The target is an RNA polymerase sigma-70 region 2 domain-containing protein from Exiguobacterium.

Target sequence: MRTDTELFKQIELKNKQALEALYDRYEKSLYLFLTRMLNDENRVQLTLRQIFQDVWTSPNQYPSIHGYLIKAVKQVRSQREPIH

Starting nanobody, numbered sequentially along the chain: QVQLVESGGGLVQPGGSLRLSCAASGFELETFIDGSMGWFRQAPGQGLEAVAAIILSDGTTYYADSVKGRFTISRDNSKNTLYLQMNSLRAEDTAVYYCAALGRSPDGSDTPLVYWGQGTLVTVSS

Predicted complex (target, then binder):
Amino acid sequence: MRTDTELFKQIELKNKQALEALYDRYEKSLYLFLTRMLNDENRVQLTLRQIFQDVWTSPNQYPSIHGYLIKAVKQVRSQREPIH
Amino acid sequence: QVQLVESGGGLVQPGGSLRLSCAASGFELETFIDGSMGWFRQAPGQGLEAVAAIILSDGTTYYADSVKGRFTISRDNSKNTLYLQMNSLRAEDTAVYYCAALGRSPDGSDTPLVYWGQGTLVTVSS
Repeated sequence: MRTDTELFKQIELKNKQALEALYDRYEKSLYLFLTRMLNDENRVQLTLRQIFQDVWTSPNQYPSIHGYLIKAVKQVRSQREPIH
Repeated sequence: QVQLVESGGGLVQPGGSLRLSCAASGFELETFIDGSMGWFRQAPGQGLEAVAAIILSDGTTYYADSVKGRFTISRDNSKNTLYLQMNSLRAEDTAVYYCAALGRSPDGSDTPLVYWGQGTLVTVSS
């Protein structure tokens, strides 16, 4: 089983298959998490893409996918209208 | 079955302190593969905001800018519990605070799972 650390090292080397593996690992879980946070399907899909774009372009910014998630959520939260 | 239960919320005056607890069951914090846990909050009429997170394998932490220096995330593996120490509380910290976990169970799937608690209310008011 390839660890997240191994995948990030390969992404630093611009191995696209490692990015695909990371995406396949986390896509469902991140989708469910973001749906709870954003409650807007279009925003969820855009945020998910942004996370993996940031991983690809700046794989050293955070040591794990969780940092990228937190960064992305901070960028979109302030634009939501209240929902019951 | 995995369960996260928050506690420790309540009413506190500005400048006060609270410690939130998130008791985990159905998995061990020590064995959660590629796991992280965090605290998220929702103020009245607002969306959820990430507050703090911790990587379970090495203890690396993340904080929202609005809470840095005031809040500390920690865990106690022997009690299977995540904590959020909140100091120098302000009115804007008033929210329902949720614990969440993301990671893989050692018992099975390679697919990461997401768990959320039910929340605990923190009210900061004079």

All structures and changes in binding described here are computed predictions, with no measurement behind them.

How does the starting nanobody fare with V114N, in CDR3?

It ranks about the same, so the mutation is not kept. V114 rests against target S29 and F33, whereas the asparagine meets S29 and L32, and the binder shifts on the target. Contacts are both gained and lost elsewhere, which may offset the swap of a nonpolar side chain for a polar one.

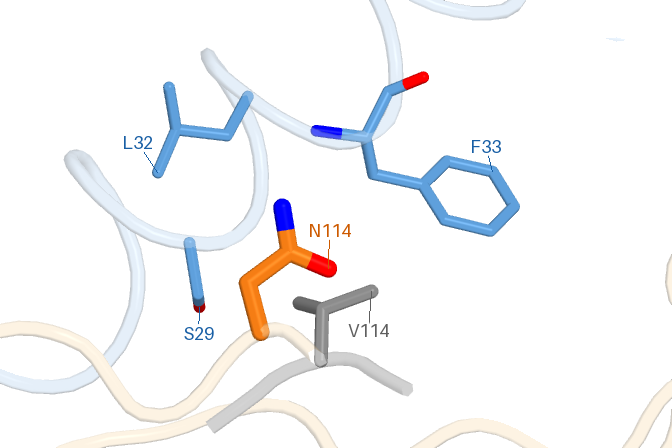
V114N beside target S29, L32 and F33, with the old side chain gray, the new one orange and target residues blue. The close-ups each come from a single predicted structure, whose polar contacts are dashed; the discussion ignores those that don't recur across predictions.

What happens with R104W, also in CDR3?

The variant ranks worse than the start. R104 lies against target M1 and R25, despite sharing the latter's positive charge. Tryptophan removes that repulsion, but the variant cannot be placed reliably on the target. A rigid ring system may fit here less easily than a flexible chain.

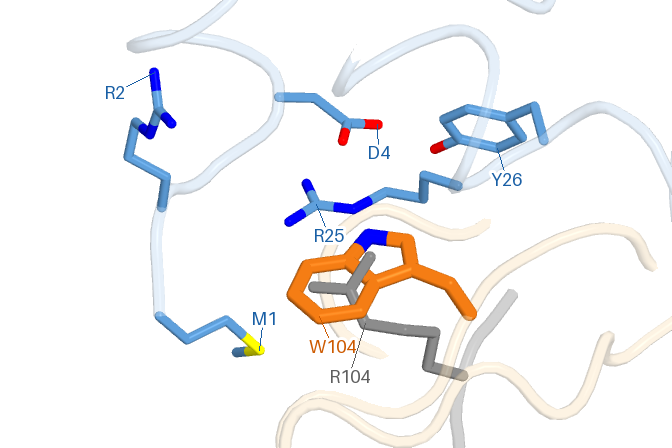
R104W laid onto the earlier design's pose, near target M1, D4 and R25.

Where does D34F, in CDR1, leave the design?

It ranks far worse. D34 touches target D4, pairing two negative charges, yet replacing it with phenylalanine leaves no dependable model of the complex. The aspartate's small size or polarity may matter more than the apparent charge conflict.

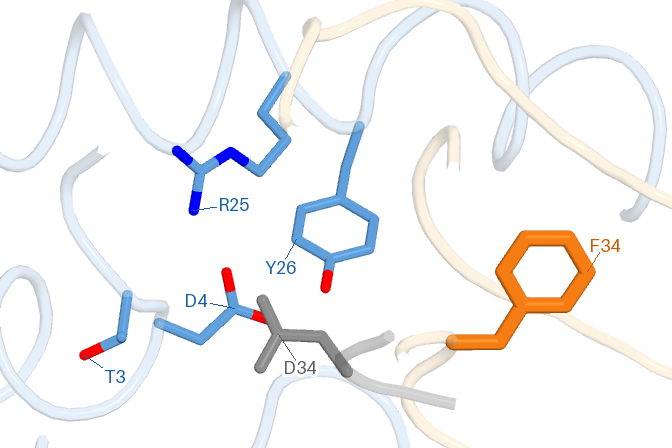
D34F overlaid on the earlier pose, with target T3, D4, R25 and Y26.

What does reversing that charge with D34R do?

This variant ranks worse than the start. In principle arginine could pair with target D4, but no trustworthy pose emerges to show it. Like phenylalanine, it is much larger than aspartate, so limited room could explain both results.

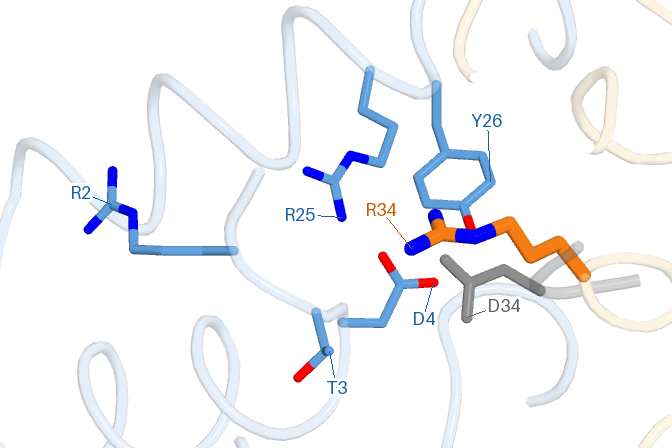
D34R among target R2, T3, D4, R25 and Y26.

How does the CDR2 mutation Y62F compare?

The ranking is essentially unchanged, and the start remains the best design so far. Binder Y62 sits against target P63 and G67, while phenylalanine touches G67, I70 and the target's own Y62. The ring still finds a surface to cover, suggesting that the hydroxyl adds little.

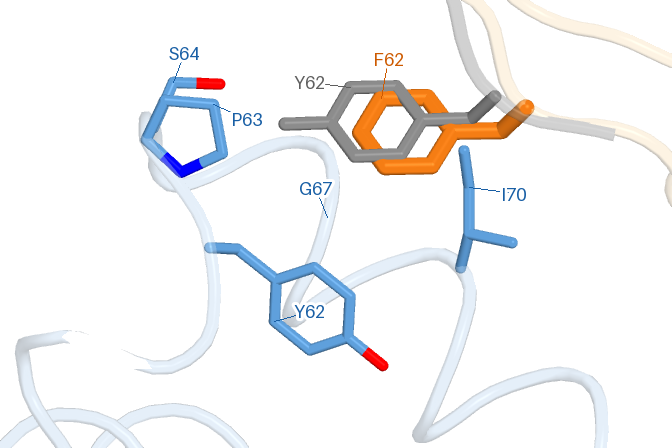
Binder Y62F with target Y62, P63, G67 and I70.

What is the effect of S36E, in CDR1?

The design ranks worse. S36 nestles against target H66 and hydrogen-bonds to it, while the glutamate variant has no clear placement. A longer, charged side chain probably cannot reproduce the close fit of serine.

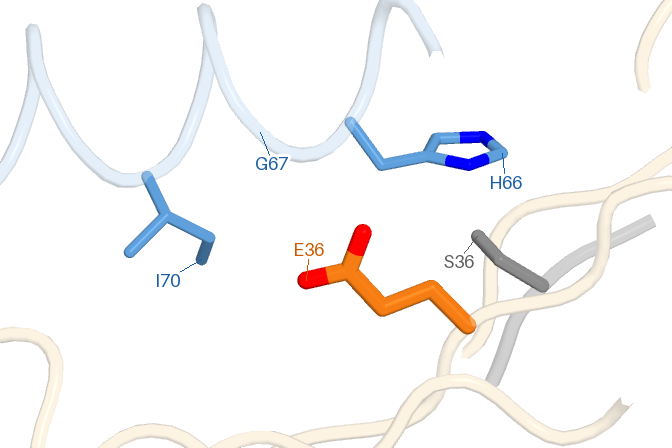
S36E next to target H66, G67 and I70.

How do two CDR3 mutations, R104D+P112S, fare together?

The pair ranks worse and is set aside. In the starting design, R104 contacts target M1 and R25, while P112 lies on target R25 and Y26 and makes a backbone hydrogen bond to S29. The variant's pose is too uncertain to supply new contacts, and this trial alone cannot assign the loss to either mutation.

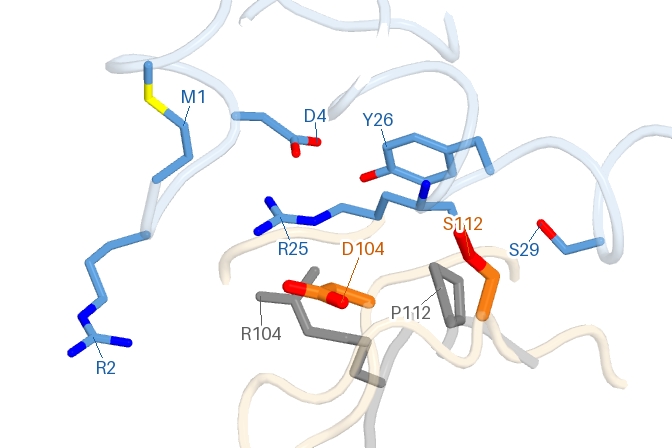
R104D+P112S with target M1, D4, R25, Y26 and S29.

What comes of L113E, in CDR3?

It ranks far better and becomes the best design so far. Both leucine and glutamate only graze target S29. Elsewhere, binder A53 gains a contact with target I70, and binder R104 stops leaning on target R25. These small changes do not explain so large a gain. Possibly a charged side chain suits this peripheral position better than a greasy one, or favors a useful loop shape.

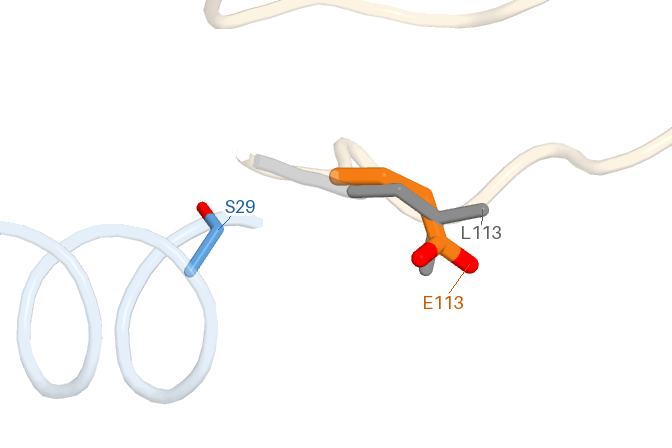
L113E beside target S29.

With L113E carried forward, how does I55T in CDR2 rank?

Far worse than the best design so far. I55 presses against target H66, whereas threonine gives up that contact and only brushes target S64. The larger hydrocarbon side chain seems to be needed to cover the histidine.

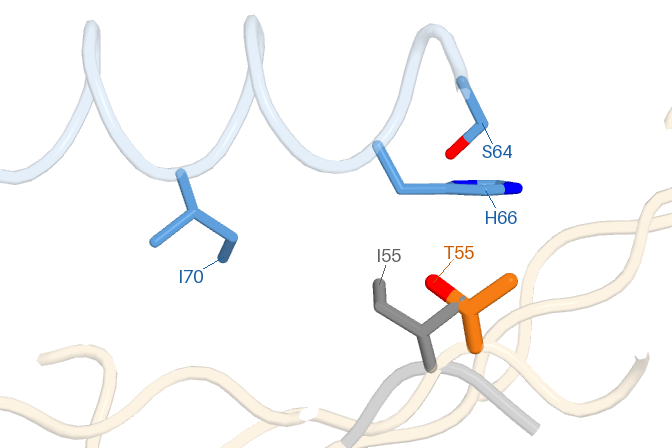
I55T near target S64, H66 and I70.

What happens when CDR3 takes L102T?

The result ranks far worse. In the best design so far, L102 also lies against target H66, and with threonine no reliable arrangement of the complex is found. The shorter, more polar residue may leave a gap where leucine supplies nonpolar bulk.

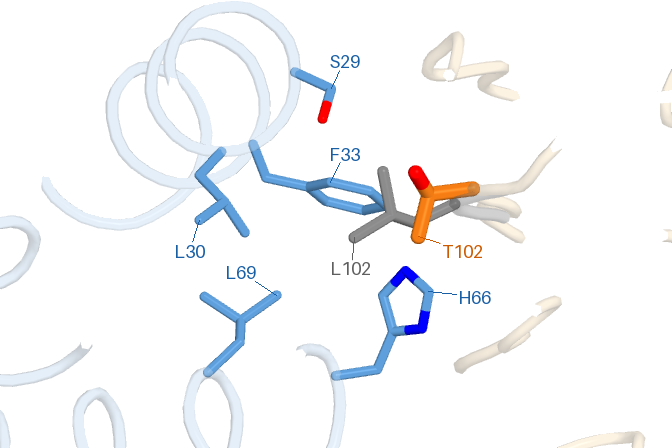
L102T with target S29, L30, F33, H66 and L69.

Where does D34L+L102N, spanning CDR1 and CDR3, place?

It ranks far worse. Beforehand, D34 touches target D4 and makes a backbone hydrogen bond to target H66, the residue on which L102 rests. Afterward, the binder's position is uncertain. One site loses a charge and the other gains an amide, and since both have already proved sensitive, either mutation could be responsible.

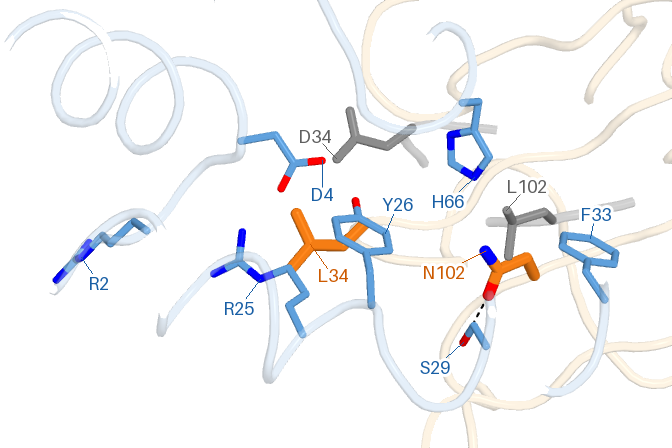
D34L+L102N amid target D4, R25, Y26, F33 and H66.

How does the design respond to D34E+Y62R, in CDR1 and CDR2?

This combination ranks far worse. Residue 34 leaves target D4 and H66 for M1 and R25, forming a salt bridge with R25. Binder residue 62 moves from target I70 to target Y62 and G67. The whole binder shifts, and its S36, F40 and E49 lose their packing against target H66, M37 and R77, respectively. The new salt bridge apparently cannot repay those losses, though the effects of the two mutations cannot be separated.

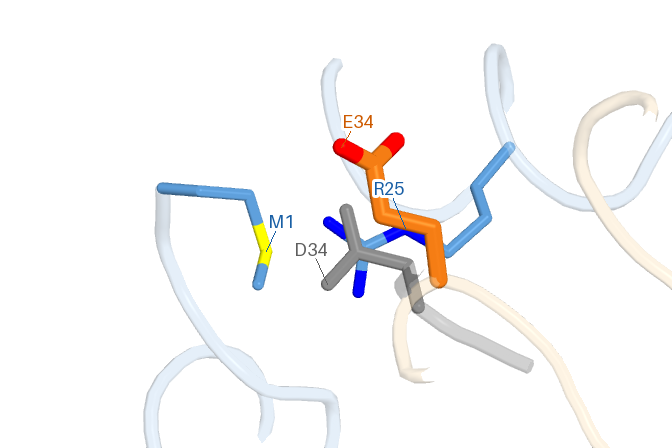
D34E with target M1 and R25, the old binder laid onto the new pose.

What does P112S do as the only addition to the L113E design?

It ranks better and is carried forward. Proline at this CDR3 position rests on target R25 and Y26. Serine keeps the Y26 contact and hydrogen-bonds to target S29 and to the backbone of R25, while the two backbones also bond to each other. Unlike proline, serine has a hydroxyl and a backbone NH to offer, which plausibly explains the gain. The earlier loss with R104D+P112S may therefore stem from R104D, although that variant also lacks L113E.

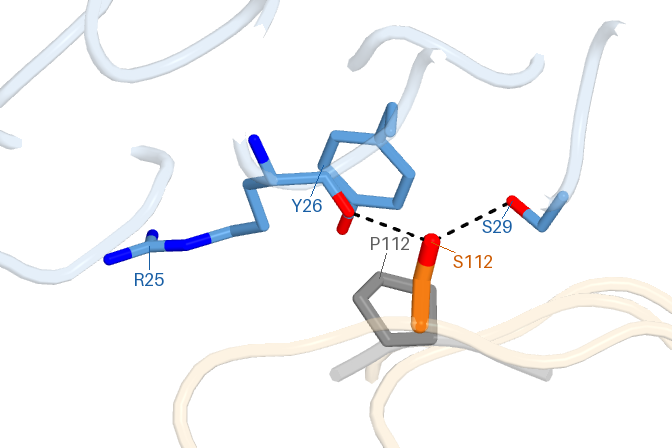
P112S against target R25, Y26 and S29.

What follows from adding S105L+D107S, in CDR3?

The design ranks better, and both mutations stay. Neither position holds a lasting contact with the target before or after. Elsewhere, binder D110 gains a backbone hydrogen bond to target R25, and binder K68 no longer sits near the similarly charged target K74, but contacts with target I70 and R80 are lost. An indirect effect on loop shape is plausible, and neither mutation can be credited alone.

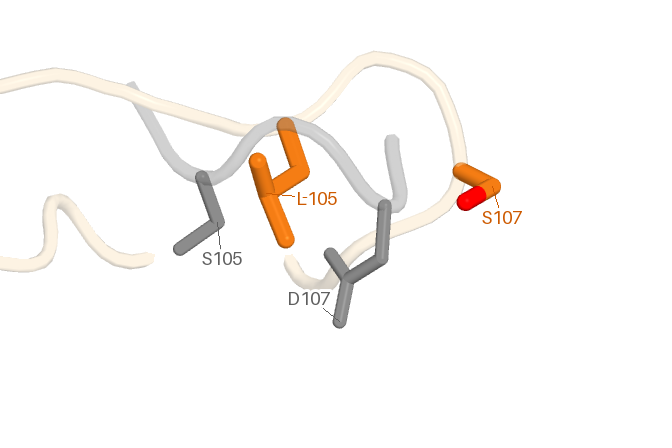
S105L+D107S, with no target residue close enough to be drawn.

How does T111E, in the same loop, compare?

It ranks about level with the best design so far and is not adopted. Threonine only skims target D24 and R25, and glutamate does likewise while just reaching K28. No salt bridge appears, so the added charge seems to find little use among these mixed charges.

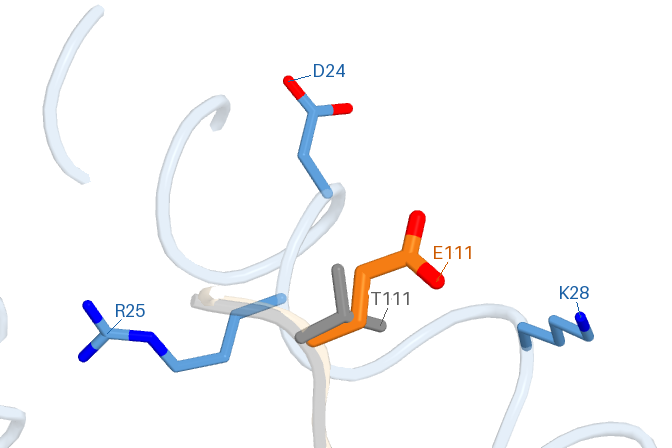
T111E near target D24, R25 and K28.

What is the outcome of L102Q, in CDR3?

The variant ranks far worse. Leucine now contacts target S29 and H66, whereas glutamine lies against Y26 and F33. Binder D34 also loses its backbone hydrogen bond to target H66, and binder E49 its salt bridge to target R77. Together with the threonine and asparagine variants, this suggests a need for nonpolar character, since even a long polar side chain cannot stand in for leucine.

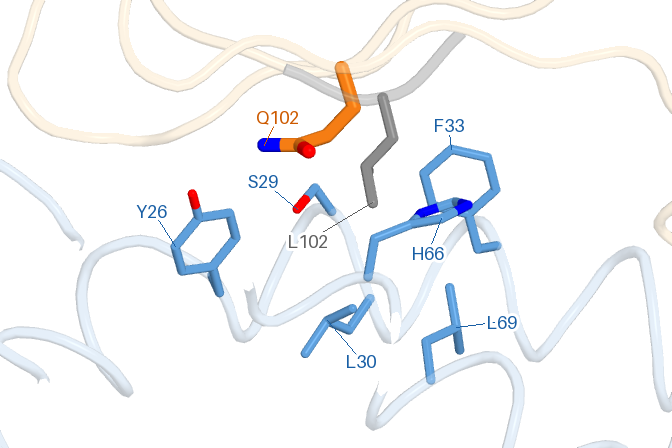
L102Q surrounded by target Y26, S29, F33 and H66.

How does R104Q+V114Q, in CDR3, turn out?

It ranks worse, so neither mutation is kept. Q104 still touches target R25 and avoids the charge repulsion, but lacks the salt bridge that R104 now makes with target D4. Q114 keeps target S29 and L32 but loses F33. Because V114N gives up F33 at no evident cost, position 104 is the likelier cause, though this trial does not isolate it.

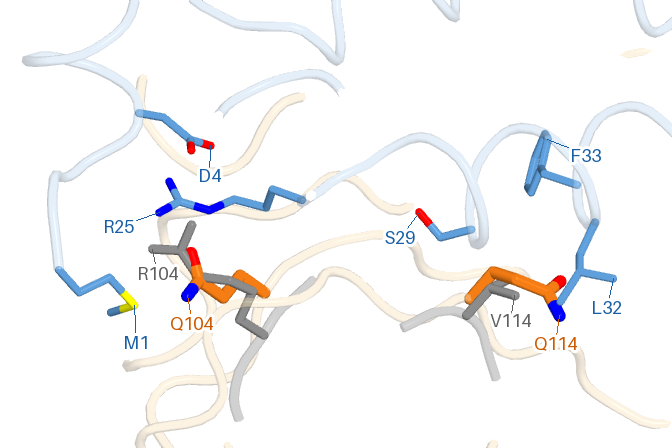
R104Q+V114Q with target D4, R25, S29, L32 and F33.

The best design overall carries S105L+D107S+P112S+L113E. It ranks far better than the start, and its interface is predicted with confidence.

Final sequence: QVQLVESGGGLVQPGGSLRLSCAASGFELETFIDGSMGWFRQAPGQGLEAVAAIILSDGTTYYADSVKGRFTISRDNSKNTLYLQMNSLRAEDTAVYYCAALGRLPSGSDTSEVYWGQGTLVTVSS

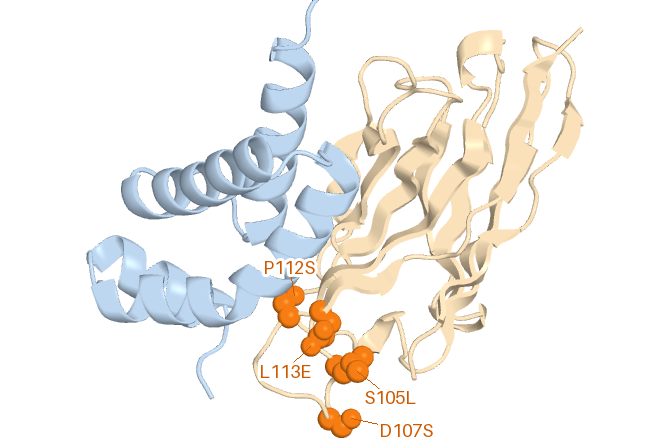
The final complex, with the target pale blue, the binder pale orange and the side chains of S105L+D107S+P112S+L113E as orange spheres.

The predictions favor a binder that surrounds target H66 with a small hydrogen-bonding residue at 36 and sizeable aliphatic residues at 55 and 102. They prefer aspartate at binder 34, despite nearby target D4, and arginine at 104, where it can pair with that same D4. At binder 112 they favor serine, which hydrogen-bonds along the target helix at R25 and S29, while either tyrosine or phenylalanine serves at 62. Away from the main contacts, they favor glutamate at 113 and the pair L105 and S107. In the model, framework residues F40, L48 and W116 cover target F33, R36 and M37, and binder E49 and D110 pair with target R77 and R25, although no trial varies these positions.

The changes to avoid, by the same predictions, are polar replacements at binder 55 or 102, a long charged residue at 36, and larger side chains at 34. Replacing D34 or R104 merely to relieve a nearby like charge is also disfavored, since every variant altered at either position ranks worse.